# Mutations of a minibinder against a ketosteroid isomerase-like protein

The target was a ketosteroid isomerase-like protein from Actinomycetes.

Target sequence: MPSNDVQELLDRAAITDTLYRIARAMDSKDWDLLAAGYTEDAQGDYVNAAASGRTEIVEGTRAFLGSLDATHHAVHNIEVSIDGDVATTHATMTAQHVRGGEQFLLGGTYDDTFRRTEQGWQISNRRIRGLWSTGDPAVLTVPVS

Starting binder sequence: MEAELKRLSDNEAVLEVRIRMPRQLFRLAMKLKKLGKKWKGKADAKFFQSADPEKPEVTGEITVKAESAEEAEEILRKILEEIEEIVEELEALN

Predicted starting complex, target first:
């Protein structure tokens, strides 16, 4: 068995990989991959929405991102704190949204709680806060249907 | 919520709505999608949602063509009442 110090490094790497995998899922519009990053009972506290449960998180994210031509979610400045089977992270992020040759950028933070599960480390709570934005906000006005 | 009911012709009317919903945007959009499906065939409902941090809102344009503009407006008033019930329900969750 790895030492406690080695296990912590492995856990930090797995949590960081999960954050990057969630970003890739959004940018590739892989909604099954996105769902795999969350616990079934996950809660979301987003800039303009609250979500209760994995299904609502995924459906809400799909509703905004699915009709865009492209997105690019960059996640960085990641700080991880691990306490047994629970972890918290703080990260900064930049989300680029593209439609019709126009773009809208949101700069903000992710504050996440993770739980260790049989499927790996999954997010059980995600808080998104916006710090700045620029570009054409009409890019983010999308059909409900 | 802002709402405006307009007559377009002697047999057609439109309801325009703008609903700011900063905490319940996903749920608002889902409920309005269901409302549009409920009224399909009697009304043409188009809703848009904005993820702009400054404008967490849904806008909508619901058009009814009927035998008269008065009948179209009556249908739109029923739809507006249903929208108002959705908004009230969601605001109670905040």
């Amino acid at each position: 068995m790895p030492s406690n110090d080695v296990q912590e490094l492995l856990d930090r790497a797995a949590i960081t990989d999960t954050l990057y995998r969630i970003a890739r899922a959004m940018d590739s519009k892989d909604w099954d991959l996105l769902a795999a990053g969350y616990t079934e009972d996950a809660q979301g506290d987003y800039v303009n929405a609250a979500a209760s449960g994995r299904t609502e998180i995924v459906e809400g994210t799909r509703a905004f991102l699915g009709s865009l031509d492209a997105t690019h979610h960059a996640v960085h400045n990641i700080e991880v704190s691990i306490d047994g089977d629970v972890a918290t992270t703080h990260a900064t992020m930049t989300a680029q949204h593209v439609r019709g040759g126009e773009q809208f950028l949101l700069g903000g933070t992710y504050d996440d709680t993770f739980r260790r599960t049989e499927q790996g480390w999954q997010i059980s709570n995600r808080r998104i806060r916006g710090l700045w934005s620029t570009g054409d906000p009409a890019v983010l006005t999308v059909p409900v249907s | 919520m802002e709402a405006e009911l307009k007559r377009l012709s002697d047999n057609e009317a439109v309801l325009e709505v703008r609903i700011r919903m900063p905490r319940q945007l996903f749920r608002l959009a889902m409920k309005l999608k269901k409302l549009g499906k409920k009224w399909k065939g009697k009304a043409d409902a188009k809703f848009f949602q904005s993820a702009d941090p400054e404008k967490p809102e849904v806008t909508g344009e619901i058009t009814v063509k009927a035998e008269s503009a008065e009948e179209a407006e009556e249908i739109l008033r029923k739809i507006l009442e249903e929208i108002e019930e959705i908004v009230e329900e969601l605001e109670a969750l905040n």

All structures and binding outcomes described here were computed predictions, and none came from an assay.

## 1. Ser50Gly

Ser50, in the binder's third strand, rested against target Thr141. For this binder, Ser50Gly was predicted to hinder binding, and the starting design remained the incumbent. Glycine only grazed target Phe64, Leu140 and Thr141, and binder Pro53 lost its contact with target Phe104. Glycine's flexibility may have loosened a strand that paired with the target's backbone.

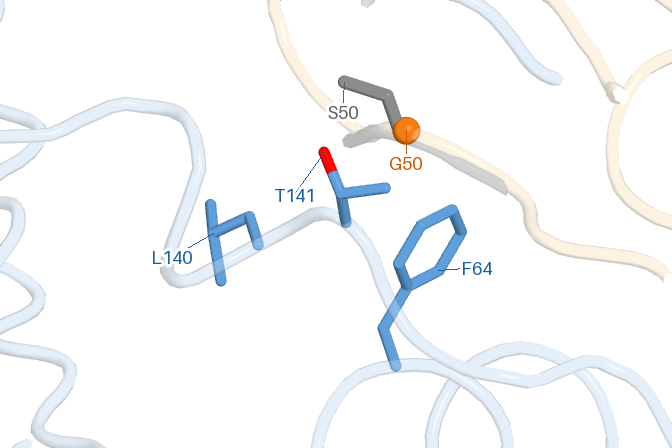
Ser50Gly beside target Phe64, Leu140 and Thr141, with the old side chain in gray, the new one in orange and target residues in blue. Here and below, any dashes link polar atoms that lie close in one sampled model; a bond that most other predictions lack is treated as absent in the text.

## 2. Arg27Tyr

Arg27, in the binder's first helix, formed a salt bridge with target Glu56. With Arg27Tyr in place, the incumbent was predicted to be by far the better binder, and it was retained. The mutant could not be placed on the target with confidence, so its contacts were unknown. Losing the positive charge opposite the glutamate was a plausible cause.

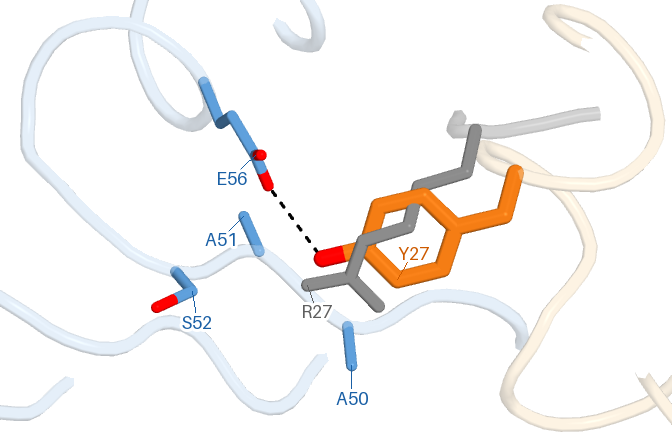
Arg27Tyr with target Ala50, Ala51, Ser52 and Glu56.

## 3. Phe26Trp

Phe26, in the same binder helix, lay against target Tyr46, Ala49, Gly60 and Phe64. There was reason to expect that Phe26Trp made binding stronger, and the mutant became the incumbent. Tryptophan kept the contacts with target Tyr46, Ala49 and Gly60, gave up Phe64, and reached Ala51, Ile57 and Thr61. Its larger ring system probably filled more of the space between the target's strand and helix, where small alanine and glycine residues left room.

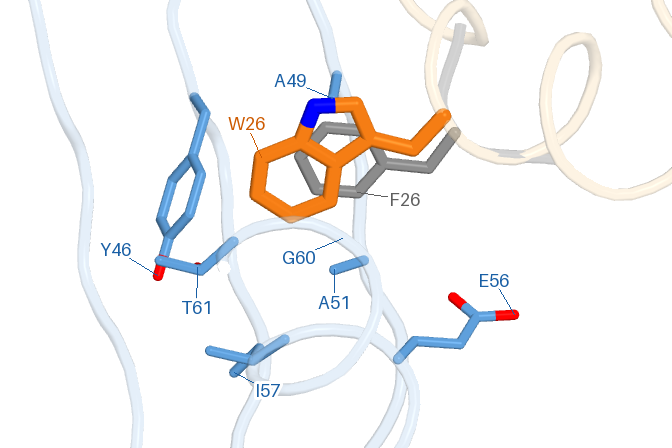
Phe26Trp among target Tyr46, Ala49, Ala51, Ile57, Gly60 and Thr61.

## 4. Leu25Phe

Leu25, in the binder's first helix, packed against target Asn48 and shared a backbone hydrogen bond with it. In predicted binding, Leu25Phe underperformed the incumbent and was dropped. Phenylalanine lost the hydrogen bond and made only glancing contact with target Asn48 and Ala49. Elsewhere, binder Arg27 gained packing against target Glu56, and binder Ser50 a hydrogen bond to target Thr141. The rigid ring may have kept the binder from settling closely against the target's Asn48 loop.

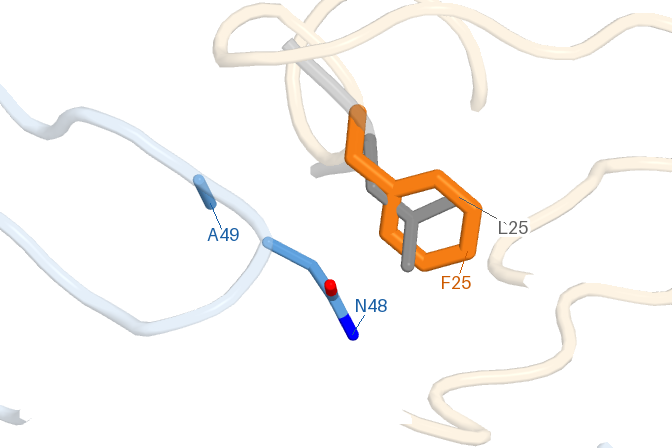
Leu25Phe near target Asn48 and Ala49.

## 5. Ser50Lys

Binder Ser50 still lay against target Thr141 in the incumbent. Ser50Lys was evaluated for its effect on binding, and the prediction was favorable, so the mutation was carried forward. Lysine merely brushed target Leu140 and Thr141, and the contacts did not explain the gain. Since glycine had also touched lightly but fared worse, the position may have mattered more for supporting the binder's strand than for direct packing.

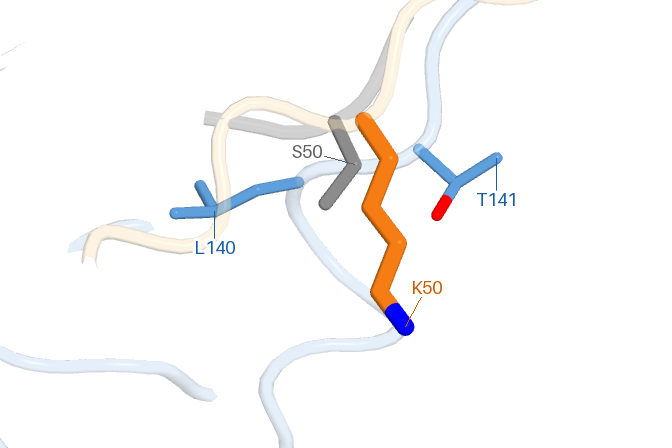
Ser50Lys beside target Leu140 and Thr141.

## 6. Trp26Phe

Binder Trp26 contacted target Tyr46, Ala49, Ala51, Ile57, Gly60 and Thr61. Restoring the original residue through Trp26Phe, now alongside Lys50, was predicted to hinder binding, and tryptophan stayed. Phenylalanine reached only target Tyr46, Ala49 and Gly60, although binder Arg27 gained packing against target Glu56. The reversal supported the inference from round 3 that this site rewarded the larger ring system.

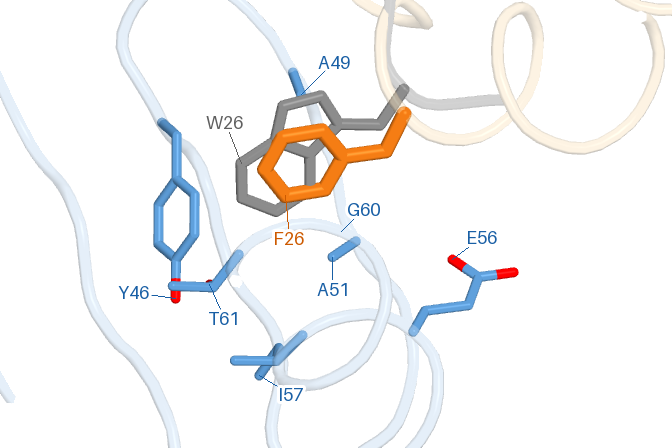
Trp26Phe among target Tyr46, Ala49, Ala51, Ile57, Gly60 and Thr61.

## 7. Met21Thr

Met21, in a binder loop, made only marginal contact with target Asn48. With Met21Thr, the incumbent was expected to be roughly matched as a binder, and the mutation was not adopted. Threonine had no persistent contact with the target, while the backbones of binder Ala45 and Phe47 gained hydrogen bonds to target Ser145. These brought no clear predicted benefit, and the methionine itself had apparently contributed little.

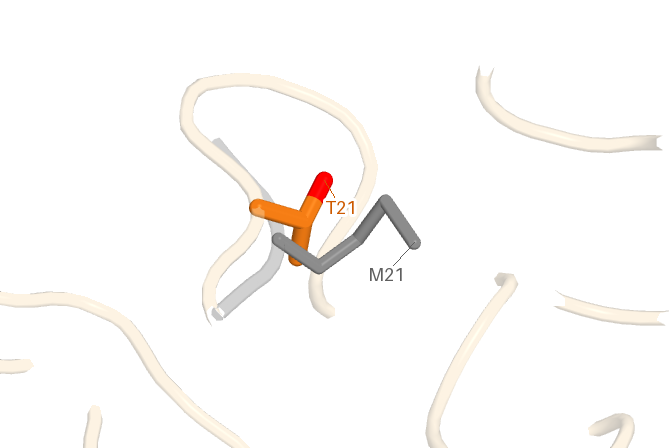
Met21Thr, with no target residue near enough to be drawn.

## 8. Trp26Tyr

Binder Trp26 bridged the target strand residues Tyr46, Ala49 and Ala51 and the target helix residues Ile57, Gly60 and Thr61. Trp26Tyr was expected to make binding weaker, and the incumbent stood. Like phenylalanine, tyrosine packed only against target Tyr46, Ala49 and Gly60. Binder Lys33 gained contacts with target Val144 and Ser145, whereas binder Asp52 lost target Pro137. A hydroxyl group apparently could not replace the broad surface of tryptophan's fused rings.

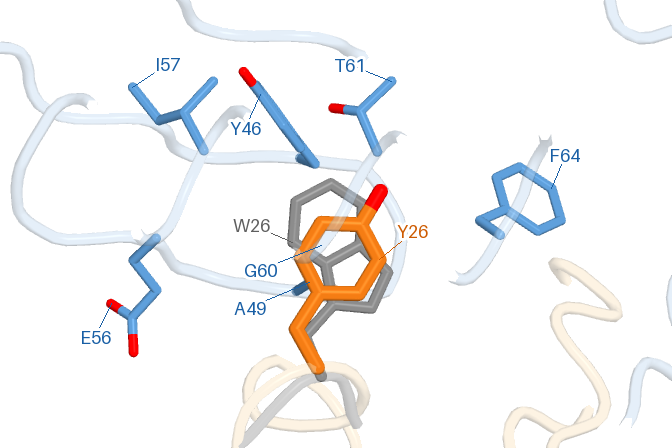
Trp26Tyr among target Tyr46, Ala49, Ile57, Gly60, Thr61 and Phe64.

## 9. Met30Leu

Met30, in the binder's first helix, lightly touched target Glu59. Met30Leu approximately matched the incumbent in predicted binding and was not carried forward. Leucine made no lasting contact with the target. Exchanging one hydrophobic side chain for another at the margin of the interface probably left little to gain or lose.

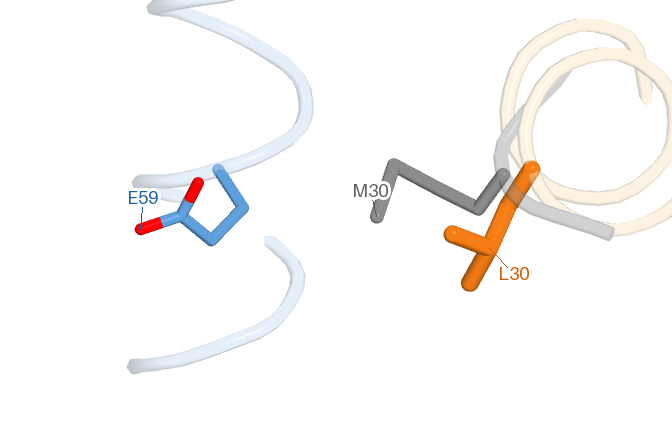
Met30Leu near target Glu59.

## 10. Pro53Ser

Pro53, in the loop after the binder's third strand, packed against target Phe104. Pro53Ser was assessed for its effect on binding, and the prediction was strongly unfavorable, so proline was kept. Serine left target Phe104 and only skimmed Val47 and Asn48. The neighboring binder Asp52 lost target Pro137 and gained a backbone hydrogen bond to target Asn48. Proline probably supplied both a nonpolar surface for the aromatic ring and a restraint on the loop's shape, neither of which serine could provide.

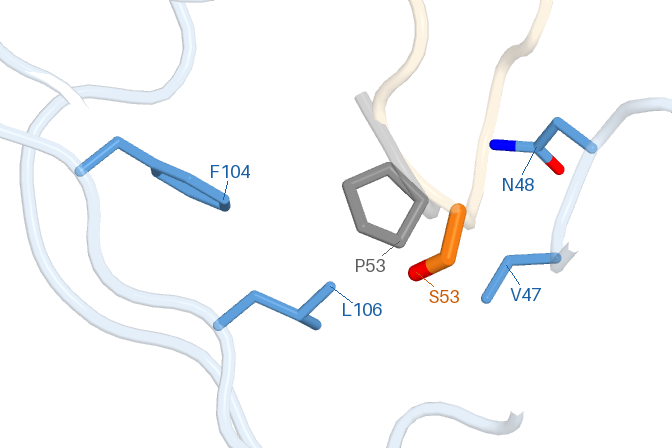
Pro53Ser with target Val47, Asn48, Phe104 and Leu106.

## 11. Gln49Met

Gln49, in the binder's third strand, shared a backbone hydrogen bond with target Val142 and lay against Val142 and Val144. For this binder, Gln49Met was predicted to help binding, and the mutant became the incumbent. Methionine preserved the hydrogen bond and packed against target Ala63, Phe64 and Val142, though no longer Val144. Binder Trp26 gained contact with target Phe64, and binder Lys33 with target Val144.

Binder Arg23 lost its salt bridge with target Asp45, and binder Ala51 its backbone hydrogen bond to target Asn48. A flexible, nonpolar side chain probably suited this hydrophobic patch better than a polar amide, enough to outweigh those losses.

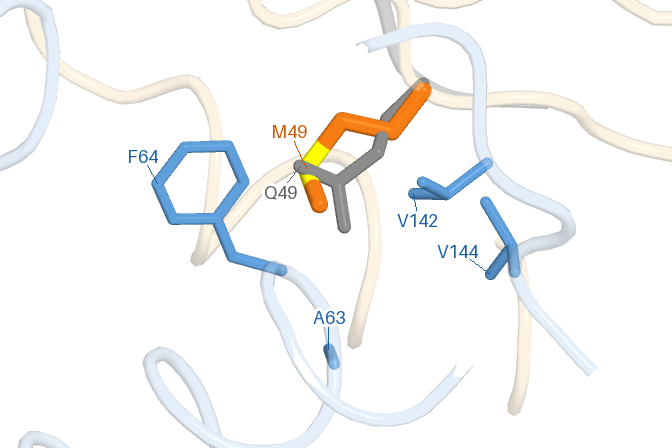
Gln49Met among target Ala63, Phe64, Val142 and Val144.

## 12. Pro56Asp

Pro56, in a binder loop, rested on target Asn48. Set against Pro56Asp, the incumbent was predicted to be much the better binder and was retained. Aspartate scarcely reached target Asn48, and the binder shifted on the target. Binder Leu25 lost its backbone hydrogen bond with target Asn48, while binder Trp26 left target Tyr46 and Ile57 and met Val142. Binder Met49 gained backbone hydrogen bonds to target Val144 and Ser145. Replacing a rigid proline with a charged residue may have disturbed a loop that helped position the whole interface.

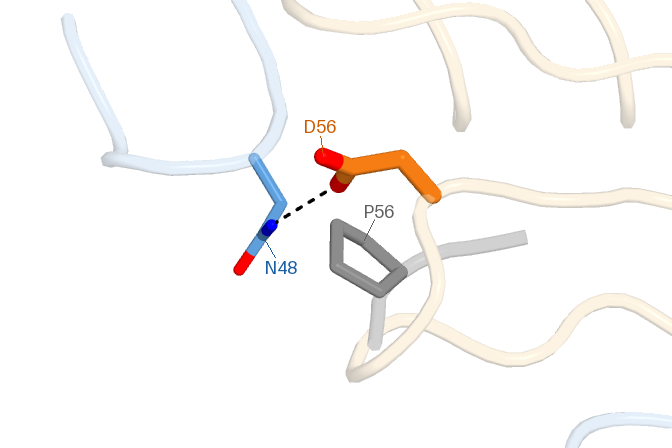
Pro56Asp beside target Asn48.

## 13. Arg27Leu

In the incumbent, binder Arg27 packed against target Ala50, hydrogen-bonded to Ser52 and formed a salt bridge with Glu56. There was reason to expect that Arg27Leu made binding weaker, and arginine was kept. Leucine held no stable contact with the target, although binder Met30 now lay against target Glu59. Shorter and uncharged, leucine could replace neither of arginine's polar interactions, which probably accounted for the decline.

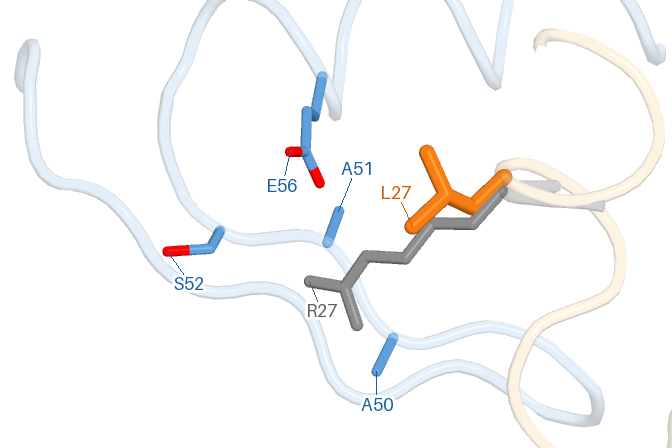
Arg27Leu with target Ala50, Ala51, Ser52 and Glu56.

## 14. Arg27Val

This round again replaced binder Arg27, the partner of target Ala50, Ser52 and Glu56. In predicted binding, Arg27Val fell far short of the incumbent and was discarded. Valine only grazed target Ala50. Binder Arg23 regained its salt bridge with target Asp45, and both it and binder Asp52 gained backbone hydrogen bonds to target Asn48, without making up the deficit. Valine lacked arginine's reach and charge, and its branching near the backbone may also have suited the helix poorly.

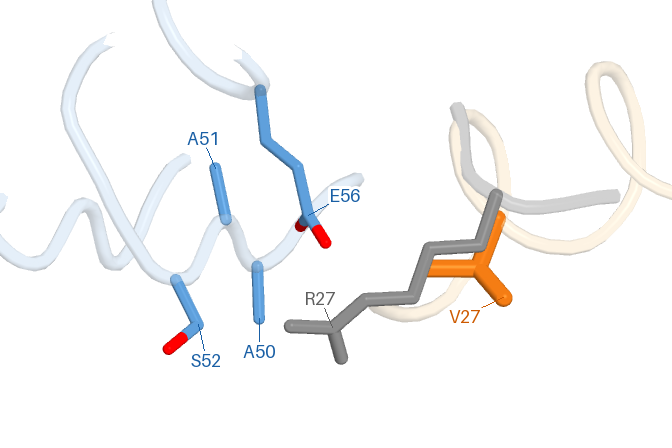
Arg27Val with target Ala50, Ala51, Ser52 and Glu56.

## 15. Arg27Phe

Arg27Phe put an aromatic ring in place of the binder arginine that engaged target Ala50, Ser52 and Glu56. The predicted effect on binding was strongly unfavorable, and the incumbent was unchanged. Phenylalanine packed against target Ala50 and Glu56 but formed neither the hydrogen bond nor the salt bridge. Binder Met30 and Lys50 gained contacts with target Glu59 and Thr141, respectively, while binder Trp26 lost target Ile57 and binder Met49 lost target Ala63. Together with the tyrosine, leucine and valine results, this suggested that bulk could not substitute for arginine's charge and hydrogen bonding.

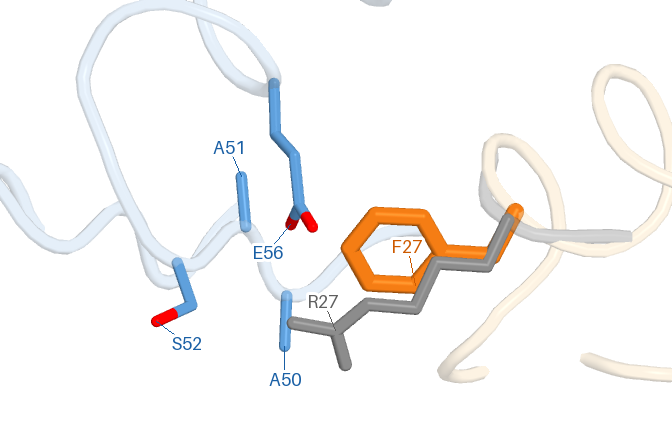
Arg27Phe with target Ala50, Ala51, Ser52 and Glu56.

## 16. Phe47Trp

Phe47, in the binder's third strand, packed against target Val144 and shared a backbone hydrogen bond with it. Phe47Trp was predicted to be roughly binding-neutral and was not adopted. Tryptophan kept the hydrogen bond but lost the packing, and binder Arg23 recovered its salt bridge with target Asp45. The backbone pairing may have mattered more here than ring size, or the loss and gain may have offset each other.

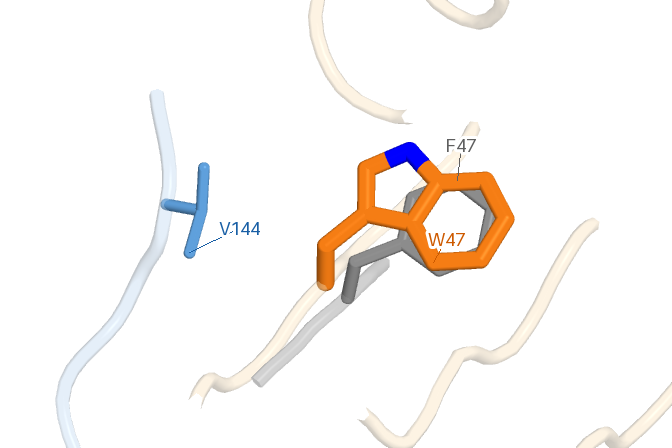
Phe47Trp beside target Val144.

## 17. Thr63Ile

Thr63, in the binder's fourth strand, had no sustained contact with the target. With Thr63Ile, the incumbent was expected to be about equaled as a binder, and threonine was kept. Isoleucine likewise did not engage the target. Both side chains suit a strand, which probably made the exchange inconsequential at a position outside the interface.

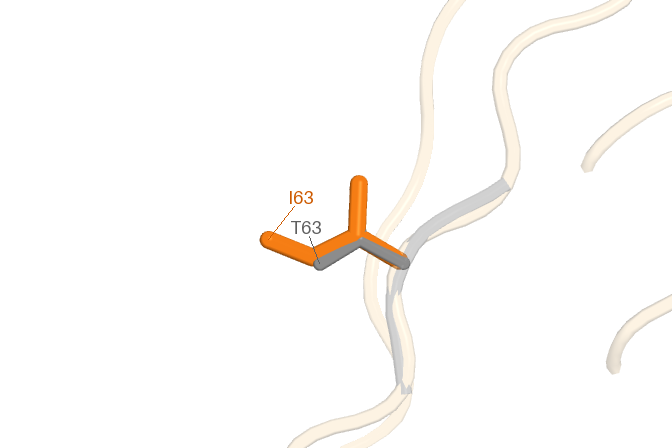
Thr63Ile, with no target residue near enough to be drawn.

## Final design and preferences of the target

The best design overall was the incumbent from round 11, which carried Phe26Trp, Gln49Met and Ser50Lys. It was predicted to bind far better than the starting design, and its interface was modelled with confidence.

Final binder sequence: MEAELKRLSDNEAVLEVRIRMPRQLWRLAMKLKKLGKKWKGKADAKFFMKADPEKPEVTGEITVKAESAEEAEEILRKILEEIEEIVEELEALN

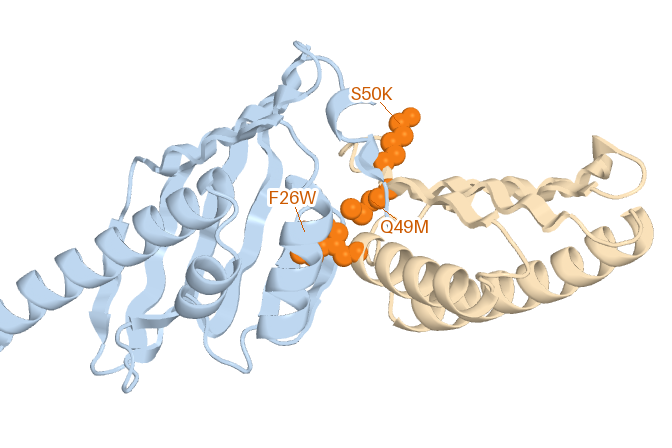
The final complex, with the target in pale blue, the binder in pale orange and the side chains that differ from the start as orange spheres.

The predictions favored large or flexible hydrophobic side chains around target Phe64. At binder position 26, tryptophan spanned target Tyr46, Ala49, Ile57, Gly60, Thr61 and Phe64, and was preferred to phenylalanine and tyrosine. At binder position 49, methionine was preferred to glutamine against target Ala63, Phe64 and Val142. The polar site formed by target Ser52 and Glu56 called for a long, positively charged hydrogen-bond donor, and arginine at binder position 27 was favored over every uncharged replacement tried.

Backbone hydrogen bonds formed the frame of the modelled interface, joining binder Phe47, Met49 and Ala51 to target Val144, Val142 and Leu140, and binder Arg23 and Leu25 to target Ala50 and Asn48. Within this frame, the predictions favored lysine at binder position 50, for reasons the contacts left unclear, and leucine at position 25. They also favored keeping binder Pro53 against target Phe104 and binder Pro56 against target Asn48.

The changes to avoid, according to the predictions, were a smaller ring at binder position 26, loss of the arginine at 27, phenylalanine at 25, glycine at 50, and polar replacements for those loop prolines. The mutations tried at binder positions 21, 30, 47 and 63 made little predicted difference.